Improving a minibinder against a helix-turn-helix regulator

The target is a helix-turn-helix transcriptional regulator, or possibly one domain of it, from an unclassified Jatrophihabitans.

Target sequence: MQLRSRQALADYIDLLGLSERQVARSAGLSHSTVNHLVTGRRVSCSLRTAMAIERVLDCPPGLLFAPDTDADRLALSRLWSRSDARGNPDSGADSQQR

Starting minibinder, 86 residues: RRRRRRALTAEEKRAEIFFRLARIFDSLKKIFEDDGGDDDFDAELFRRFRKMFRKNIEKLARKFDARDFRDNRRYRKYFRYFRRLA

This is the structural model for those sequences.
């Protein structure tokens, strides 16, 4: 996974009123891992790290981190499908004419 | 009306959140446009991204007084911009 924008990551953390240490703690990561992404010393991380950070920030999977591999793309697509399956199945019966 | 160097009101703090979201969206939009955008995966990701920003803008707009929203030209500019993108 590659970080799309350091400024977007930093702005999301600040938007939620969190510190880098709080993000790291909640994501199960070292503070150094989060700090290096925010400061630009590191531009890539594992899928697990990217998803943990995005979950803590409550943003769509793949928003802040771009997938590097087809396996990562598949994992994100499965997460999106899970999000779509929420909804109201009783009211969705007539929305699929095509 | 002319207020210098004061602590931000709750409305001004929500305005700052709106402008931060607008800057995040603009930064990511440029990245997605520069990456070509022909990939079905990237198109779907960008569609979900637009949907998320539209929801957040509408949620923030509900929390602002309609008078404050109308009187703030920066808000109207960014709100029109995001409506076009959504």
């Amino acid at each position: 996974m590659q970080l799309r924008s350091r400024q977007a990551l930093a702005d999301y953390i600040d938007l939620l009123g969190l510190s880098e240490r709080q993000v790291a703690r909640s994501a199960g990561l070292s503070h150094s891992t989060v700090n290096h992404l925010v400061t630009g010393r590191r531009v890539s991380c594992s899928l697990r790290t990217a998803m943990a950070i995005e979950r803590v920030l409550d943003c769509p999977p793949g928003l802040l981190f771009a997938p590097d591999t087809d396996a990562d793309r598949l994992a994100l697509s499965r997460l999106w499908s899970r999000s779509d399956a929420r909804g109201n199945p009783d009211s969705g019966a007539d929305s699929q004419q095509r | 009306r002319r207020r210098r160097r004061r602590a931000l009101t709750a409305e001004e703090k929500r305005a700052e959140i709106f402008f931060r979201l607008a800057r995040i969206f603009d930064s990511l939009k440029k990245i997605f446009e520069d990456d070509g955008g022909d990939d079905d995966f990237d198109a779907e990701l960008f569609r979900r991204f637009r949907k998320m920003f539209r929801k957040n803008i509408e949620k923030l707009a509900r929390k602002f007084d309609a008078r404050d929203f109308r009187d703030n030209r920066r808000y109207r500019k960014y709100f029109r911009y995001f409506r076009r993108l959504a």

The target's site combines helical residues, including D11, Y12, D14, L15, R73, L76 and W80, with loops around R4 and from D58 to L64. All structures and binding outcomes here are computational estimates, and none has been measured. Each round makes swaps in the working design, the best binder so far, and is judged against it. The starting binder has no reliably modelled position on the target.

1. I17S/F41L/L45I is predicted to improve binding greatly and becomes the working design. The binder now docks. On its second helix, L41 rests against target L76, S77 and W80, and I45 against target G62, L63 and W80. S17, on the first helix, only grazes target L15. The aliphatic pair plausibly fits this largely nonpolar surface better, though no swap is tested alone.

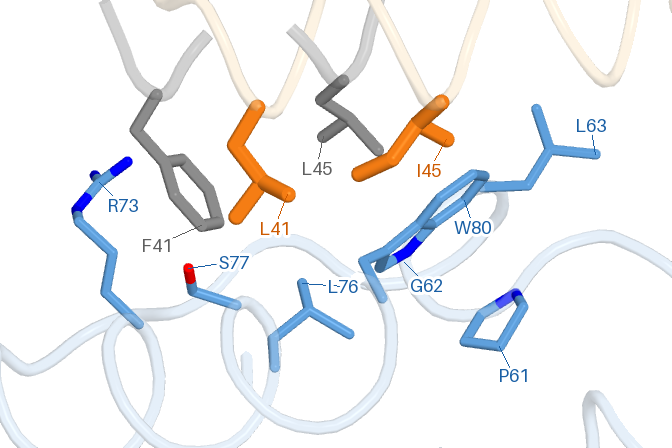
L45I and F41L beside target G62, L63, L76, S77 and W80, with old side chains gray, new ones orange and target residues blue. The close-ups each come from a single predicted structure, whose polar contacts are dashed; the text goes by what most predictions agree on, which may be fewer bonds.

2. With L41F/D42V/I45V/F49M, predicted affinity is far lower and reliable docking is lost. The swaps alter the newly formed core, remove binder D42's salt bridge to target R4, and replace the F49 ring that lies against target Y12 and L63. Any of these could be responsible.

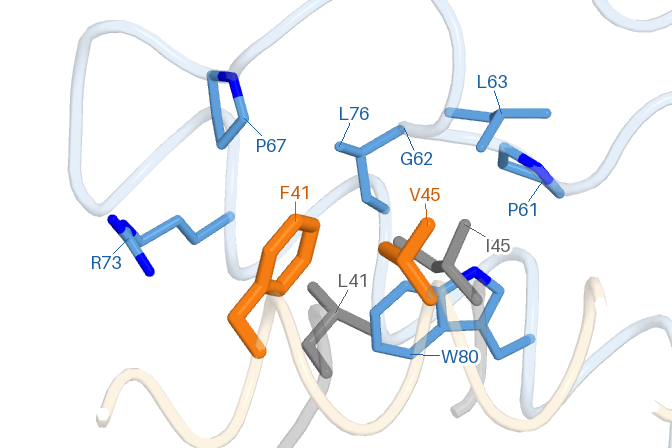
L41F and I45V near target G62, L63, L76 and W80.

3. E44S/R48K/M52L leaves predicted binding about the same and is not kept. The new side chains still touch target W80 or P60. Near target D84, both the like charge of E44 and the salt bridge from R48 disappear, changes that may offset each other.

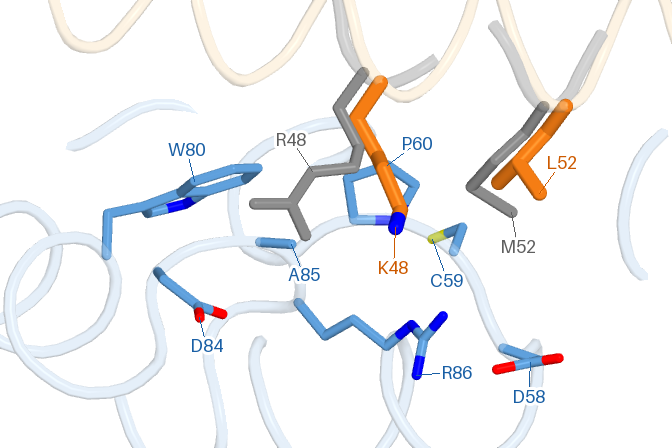
R48K and M52L near target P60, W80 and D84.

4. R20K/E44R/R48E/D71R makes no clear difference to the modelled interface and is set aside. The salt bridge to target D84 passes from binder position 48 to 44, and R44 also hydrogen-bonds to the target W80 backbone. K20 pairs with target D14 but leaves D11, while position 71 stays out of contact. New charge pairs need not bring a net gain.

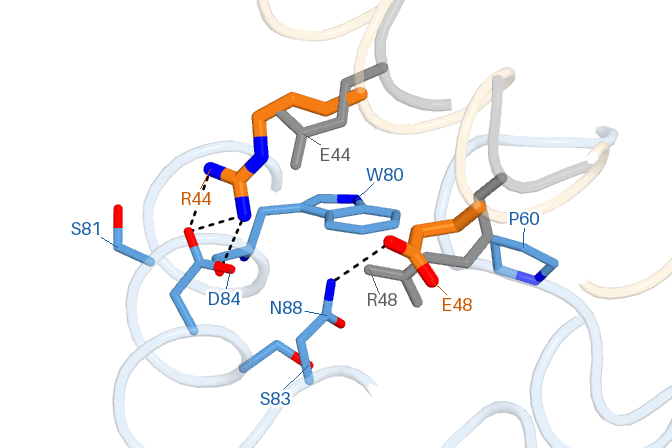
R48E and E44R near target P60, W80 and D84.

5. R23G/S27K/D39N is predicted to impair binding. K27 takes over the salt bridge to target D11 from R23, giving up the hydrogen bond between S27 and target S5. Neutral N39 only brushes target R73, which D39 holds by charge. That lost pairing may matter, as may placing a flexible glycine in a helix.

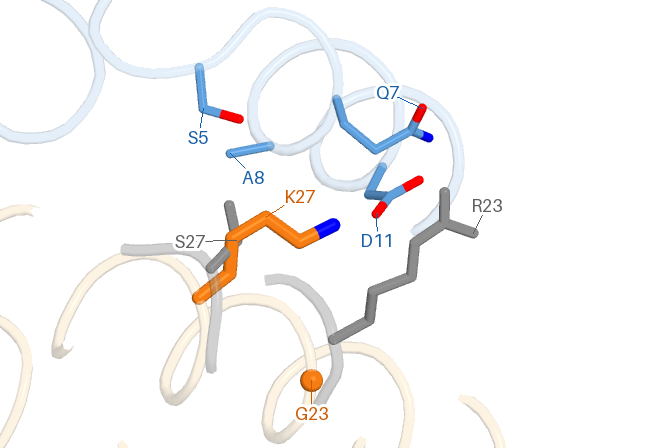
S27K and R23G near target S5, Q7, A8 and D11.

6. The modelled interface deteriorates sharply with R20L/I24K/I45V, leaving no dependable pose. In the working design, R20 lies along target D11, D14 and L15, and I24 covers target D11, Y12 and L15. Lysine at 24 would put a charge in a partly nonpolar spot, and valine shortens the side chain reaching target L63 and W80. Both are plausible costs.

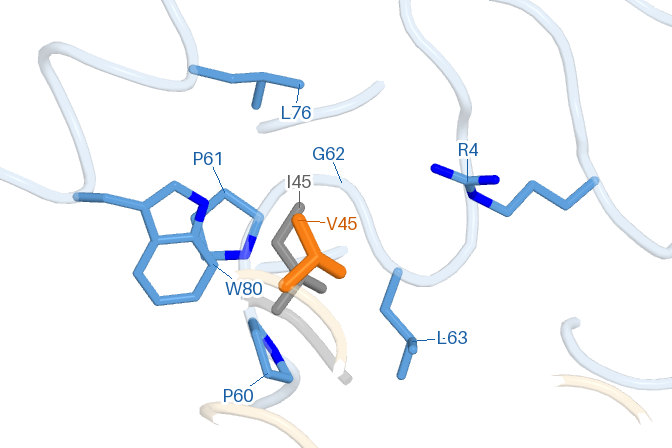
I45V near target G62, L63 and W80.

7. R23H/F32D/D39V/M52I gives far lower predicted affinity and uncertain docking. It replaces the binder's salt-bridge partners for target D11 and R73 and alters its contact with target P60. It also trades the F32 ring, which lies against target R4 and L63, for a small acid poorly suited to covering a leucine.

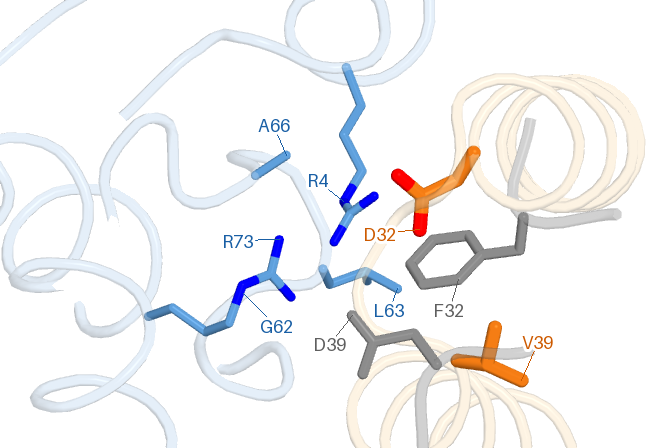
F32D and D39V, laid onto the earlier pose, near target R4, L63 and R73.

8. Predicted affinity is lower with R23H/I31E/L41I. H23 scarcely reaches target D11, losing arginine's salt bridge, and E31 keeps contact with target R4 but not S5. I41 touches target R73 and no longer W80, suggesting that side-chain shape matters here even between leucine and its isomer.

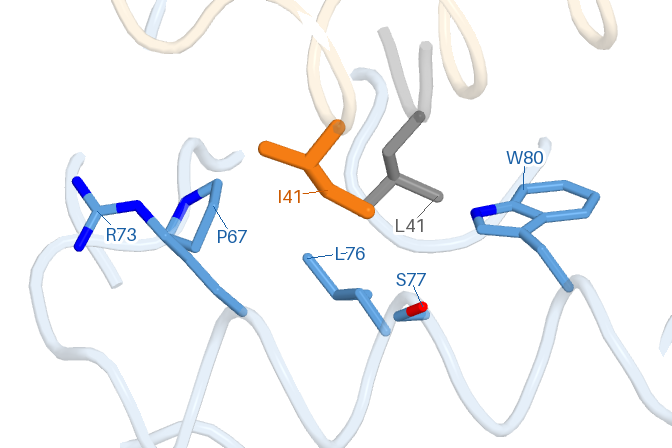
L41I near target R73, L76, S77 and W80.

9. With E16R/D40P/E44L the modelled interface improves, and all three swaps are carried forward. R16 forms a salt bridge to target D14, where E16 makes no lasting contact. L44 still touches target W80 but puts no negative charge beside target D84. P40, like D40, stays off the target. Earlier removals of E44 come with no net gain, so relief of repulsion is probably not the whole explanation.

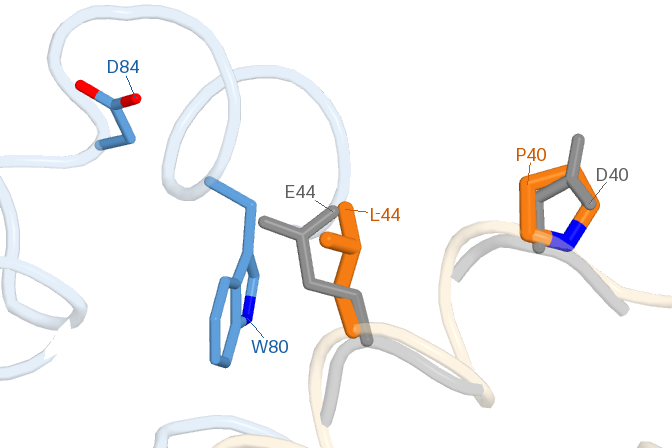
E44L and D40P with target W80 and D84.

10. I24Y/D39I/R48F is predicted to impair binding severely, and the binder no longer docks reliably. Tyrosine may be too bulky for the place of I24 against target D11 and Y12. Isoleucine cannot pair with target R73, and phenylalanine cannot make the hydrogen bonds that R48 now offers to the backbone of target N88 and P89.

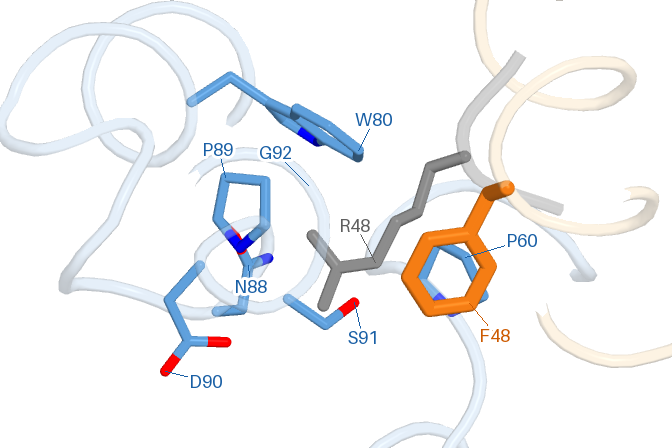
R48F, laid onto the earlier pose, near target P60, W80, N88 and P89.

11. R48E alone leaves predicted affinity essentially unchanged and is not adopted. Glutamate keeps the contacts with target P60 and W80 but loses those with N88 and P89. These hydrogen bonds therefore seem dispensable, and their loss is an unlikely explanation for round 10.

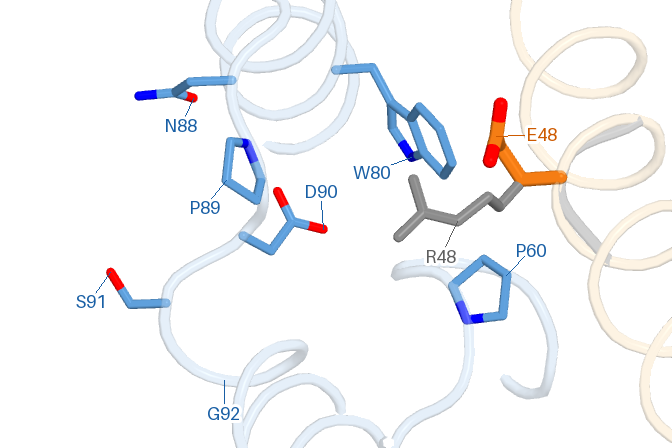
R48E near target P60, W80, N88 and P89.

12. Under F32D/D39Y/F49I the modelled interface deteriorates drastically, with no trustworthy pose. Both phenylalanines touching target L63 are replaced, along with the acid paired with target R73. As in round 7, F32D and the loss of D39 occur together, so their effects cannot be separated.

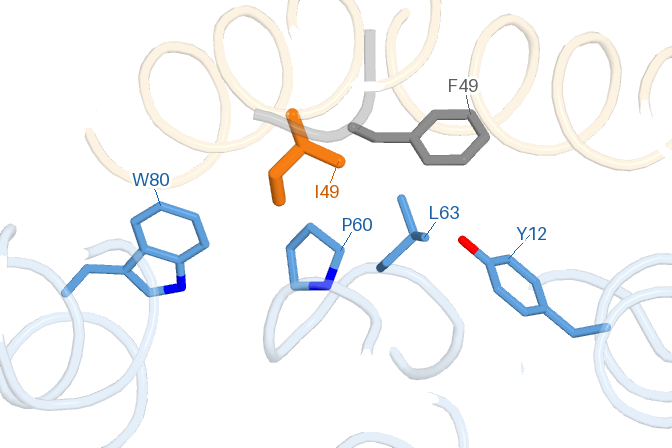
F49I, laid onto the earlier pose, near target Y12, P60, L63 and W80.

13. R20L/R48E/K51R/M52R is predicted to improve binding and becomes the working design. R52 keeps methionine's contact with target P60 and adds a salt bridge and a backbone hydrogen bond to target D58. L20 gives up arginine's salt bridges but lies against target D11, D14 and L15, while binder F49 loses touch with target Y12. Since R48E alone is neutral and R51 makes no lasting contact, R52 is a likely contributor, possibly with L20. R20L also now looks an unlikely cause of the round 6 result.

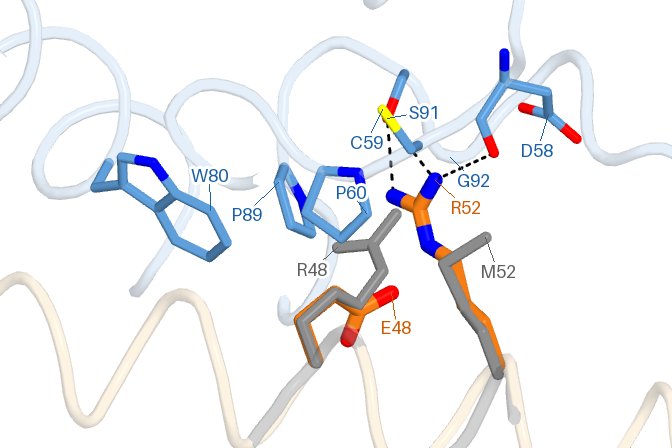
R48E and M52R near target D58, P60 and W80.

14. Predicted affinity is far lower with L20E/L44F/I45R, and the pose becomes unreliable. E20 would bring an acid up to target D11 and D14, and R45 would force a long, charged side chain against target G62, L63 and W80. Either seems a likelier cause than enlarging L44, which here only skims target W80.

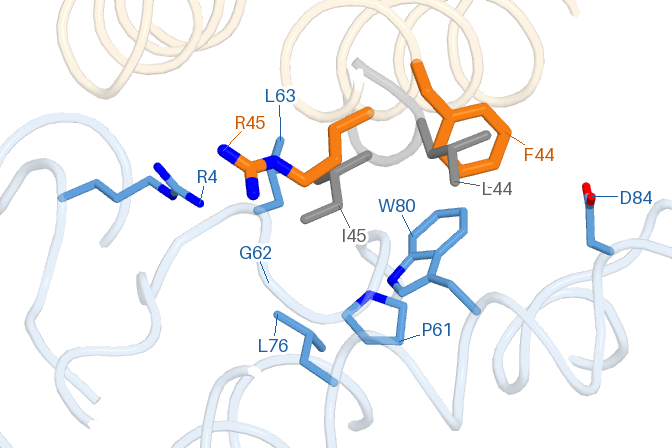
I45R and L44F, laid onto the earlier pose, near target G62, L63 and W80.

15. With L28Q alone the modelled interface improves, and the swap is kept. Leucine touches target A8 and L63, whereas glutamine touches only L63. Binder S27 and I31 also lose their contacts with target S5, and L41 its contact with target S77. A polar side chain may suit this spot, but the contacts do not explain the gain.

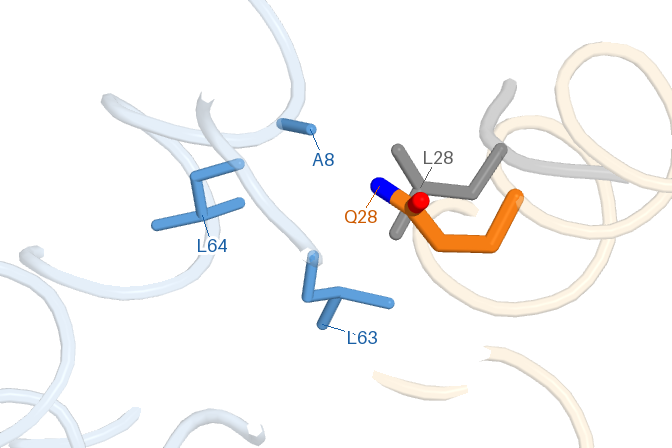
L28Q near target A8, L63 and L64.

16. F46A/K55R/Y75G is predicted to impair binding. None of these positions steadily touches the target before or after, so the contacts offer no explanation. Removing two aromatic side chains and adding a helical glycine may weaken the binder's own fold.

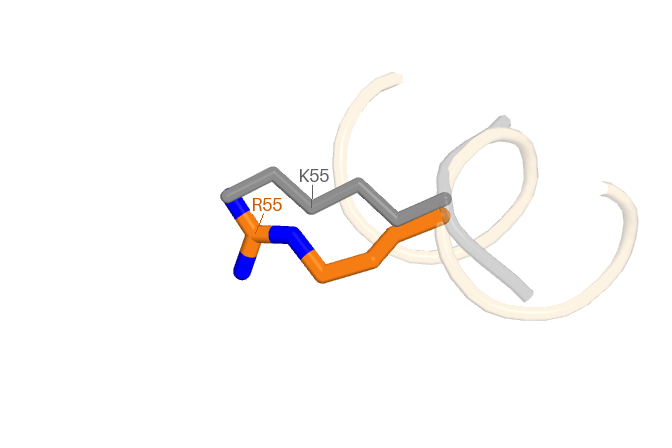
K55R, with no target residue close enough to be drawn.

17. E48F/R51L/R52G lowers predicted affinity. F48 touches target P60 and W80 as glutamate does, and position 51 stays clear of the target. G52 loses arginine's hold on target D58 and P60, the most evident cost. A new hydrogen bond from binder Q28 to the target L63 backbone and renewed contact between L41 and target S77 do not compensate.

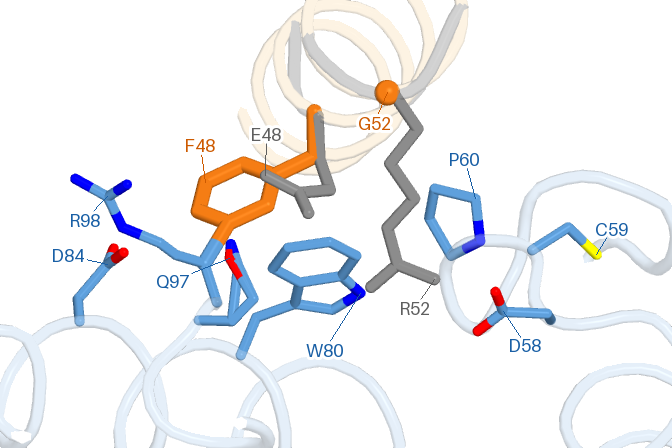
E48F and R52G near target D58, P60 and W80.

The best design overall comes from round 15 and carries the swaps of rounds 1, 9, 13 and 15. Its interface is modelled with confidence, and its predicted binding is far better than at the start.

Final sequence: RRRRRRALTAEEKRARSFFLLARIFDSQKKIFEDDGGDDPLDALIFREFRRRFRKNIEKLARKFDARDFRDNRRYRKYFRYFRRLA

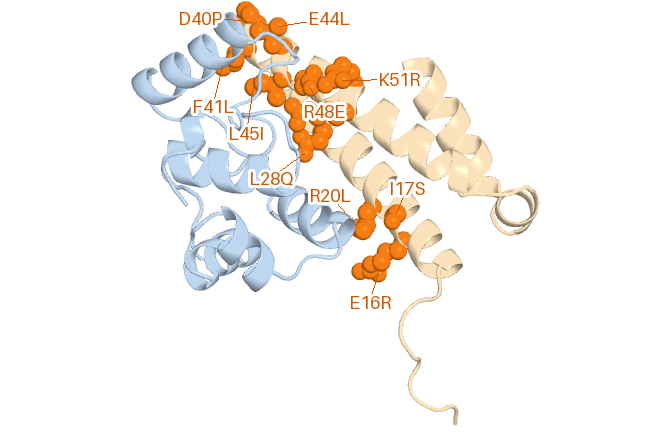
The final complex, with the target pale blue, the binder pale orange and side chains changed from the start as orange spheres.

For this target, the predictions favor a nonpolar core ringed by matched charges, although most evidence comes from grouped swaps. Binder L41 and I45 supply aliphatic side chains against target L76, W80 and L63, while F32 and F49 add rings against L63. Binder L20 and L21 cover target L15, and I24 meets target Y12. At position 28, glutamine is preferred to leucine.

Around this core, the models favor arginine at binder positions 16, 23 and 52, facing target D14, D11 and D58, and aspartate at 39 and 42, facing target R73 and R4. Positions 44 and 48, beside target W80, are more tolerant. The predictions argue against changing the shape of L41 or I45, putting charge at 24, 32 or 45, placing an acid at 20, and giving up the salt bridges from 23, 39 or 52. They also counsel caution with glycine in the helices and with removing aromatics that may support the fold.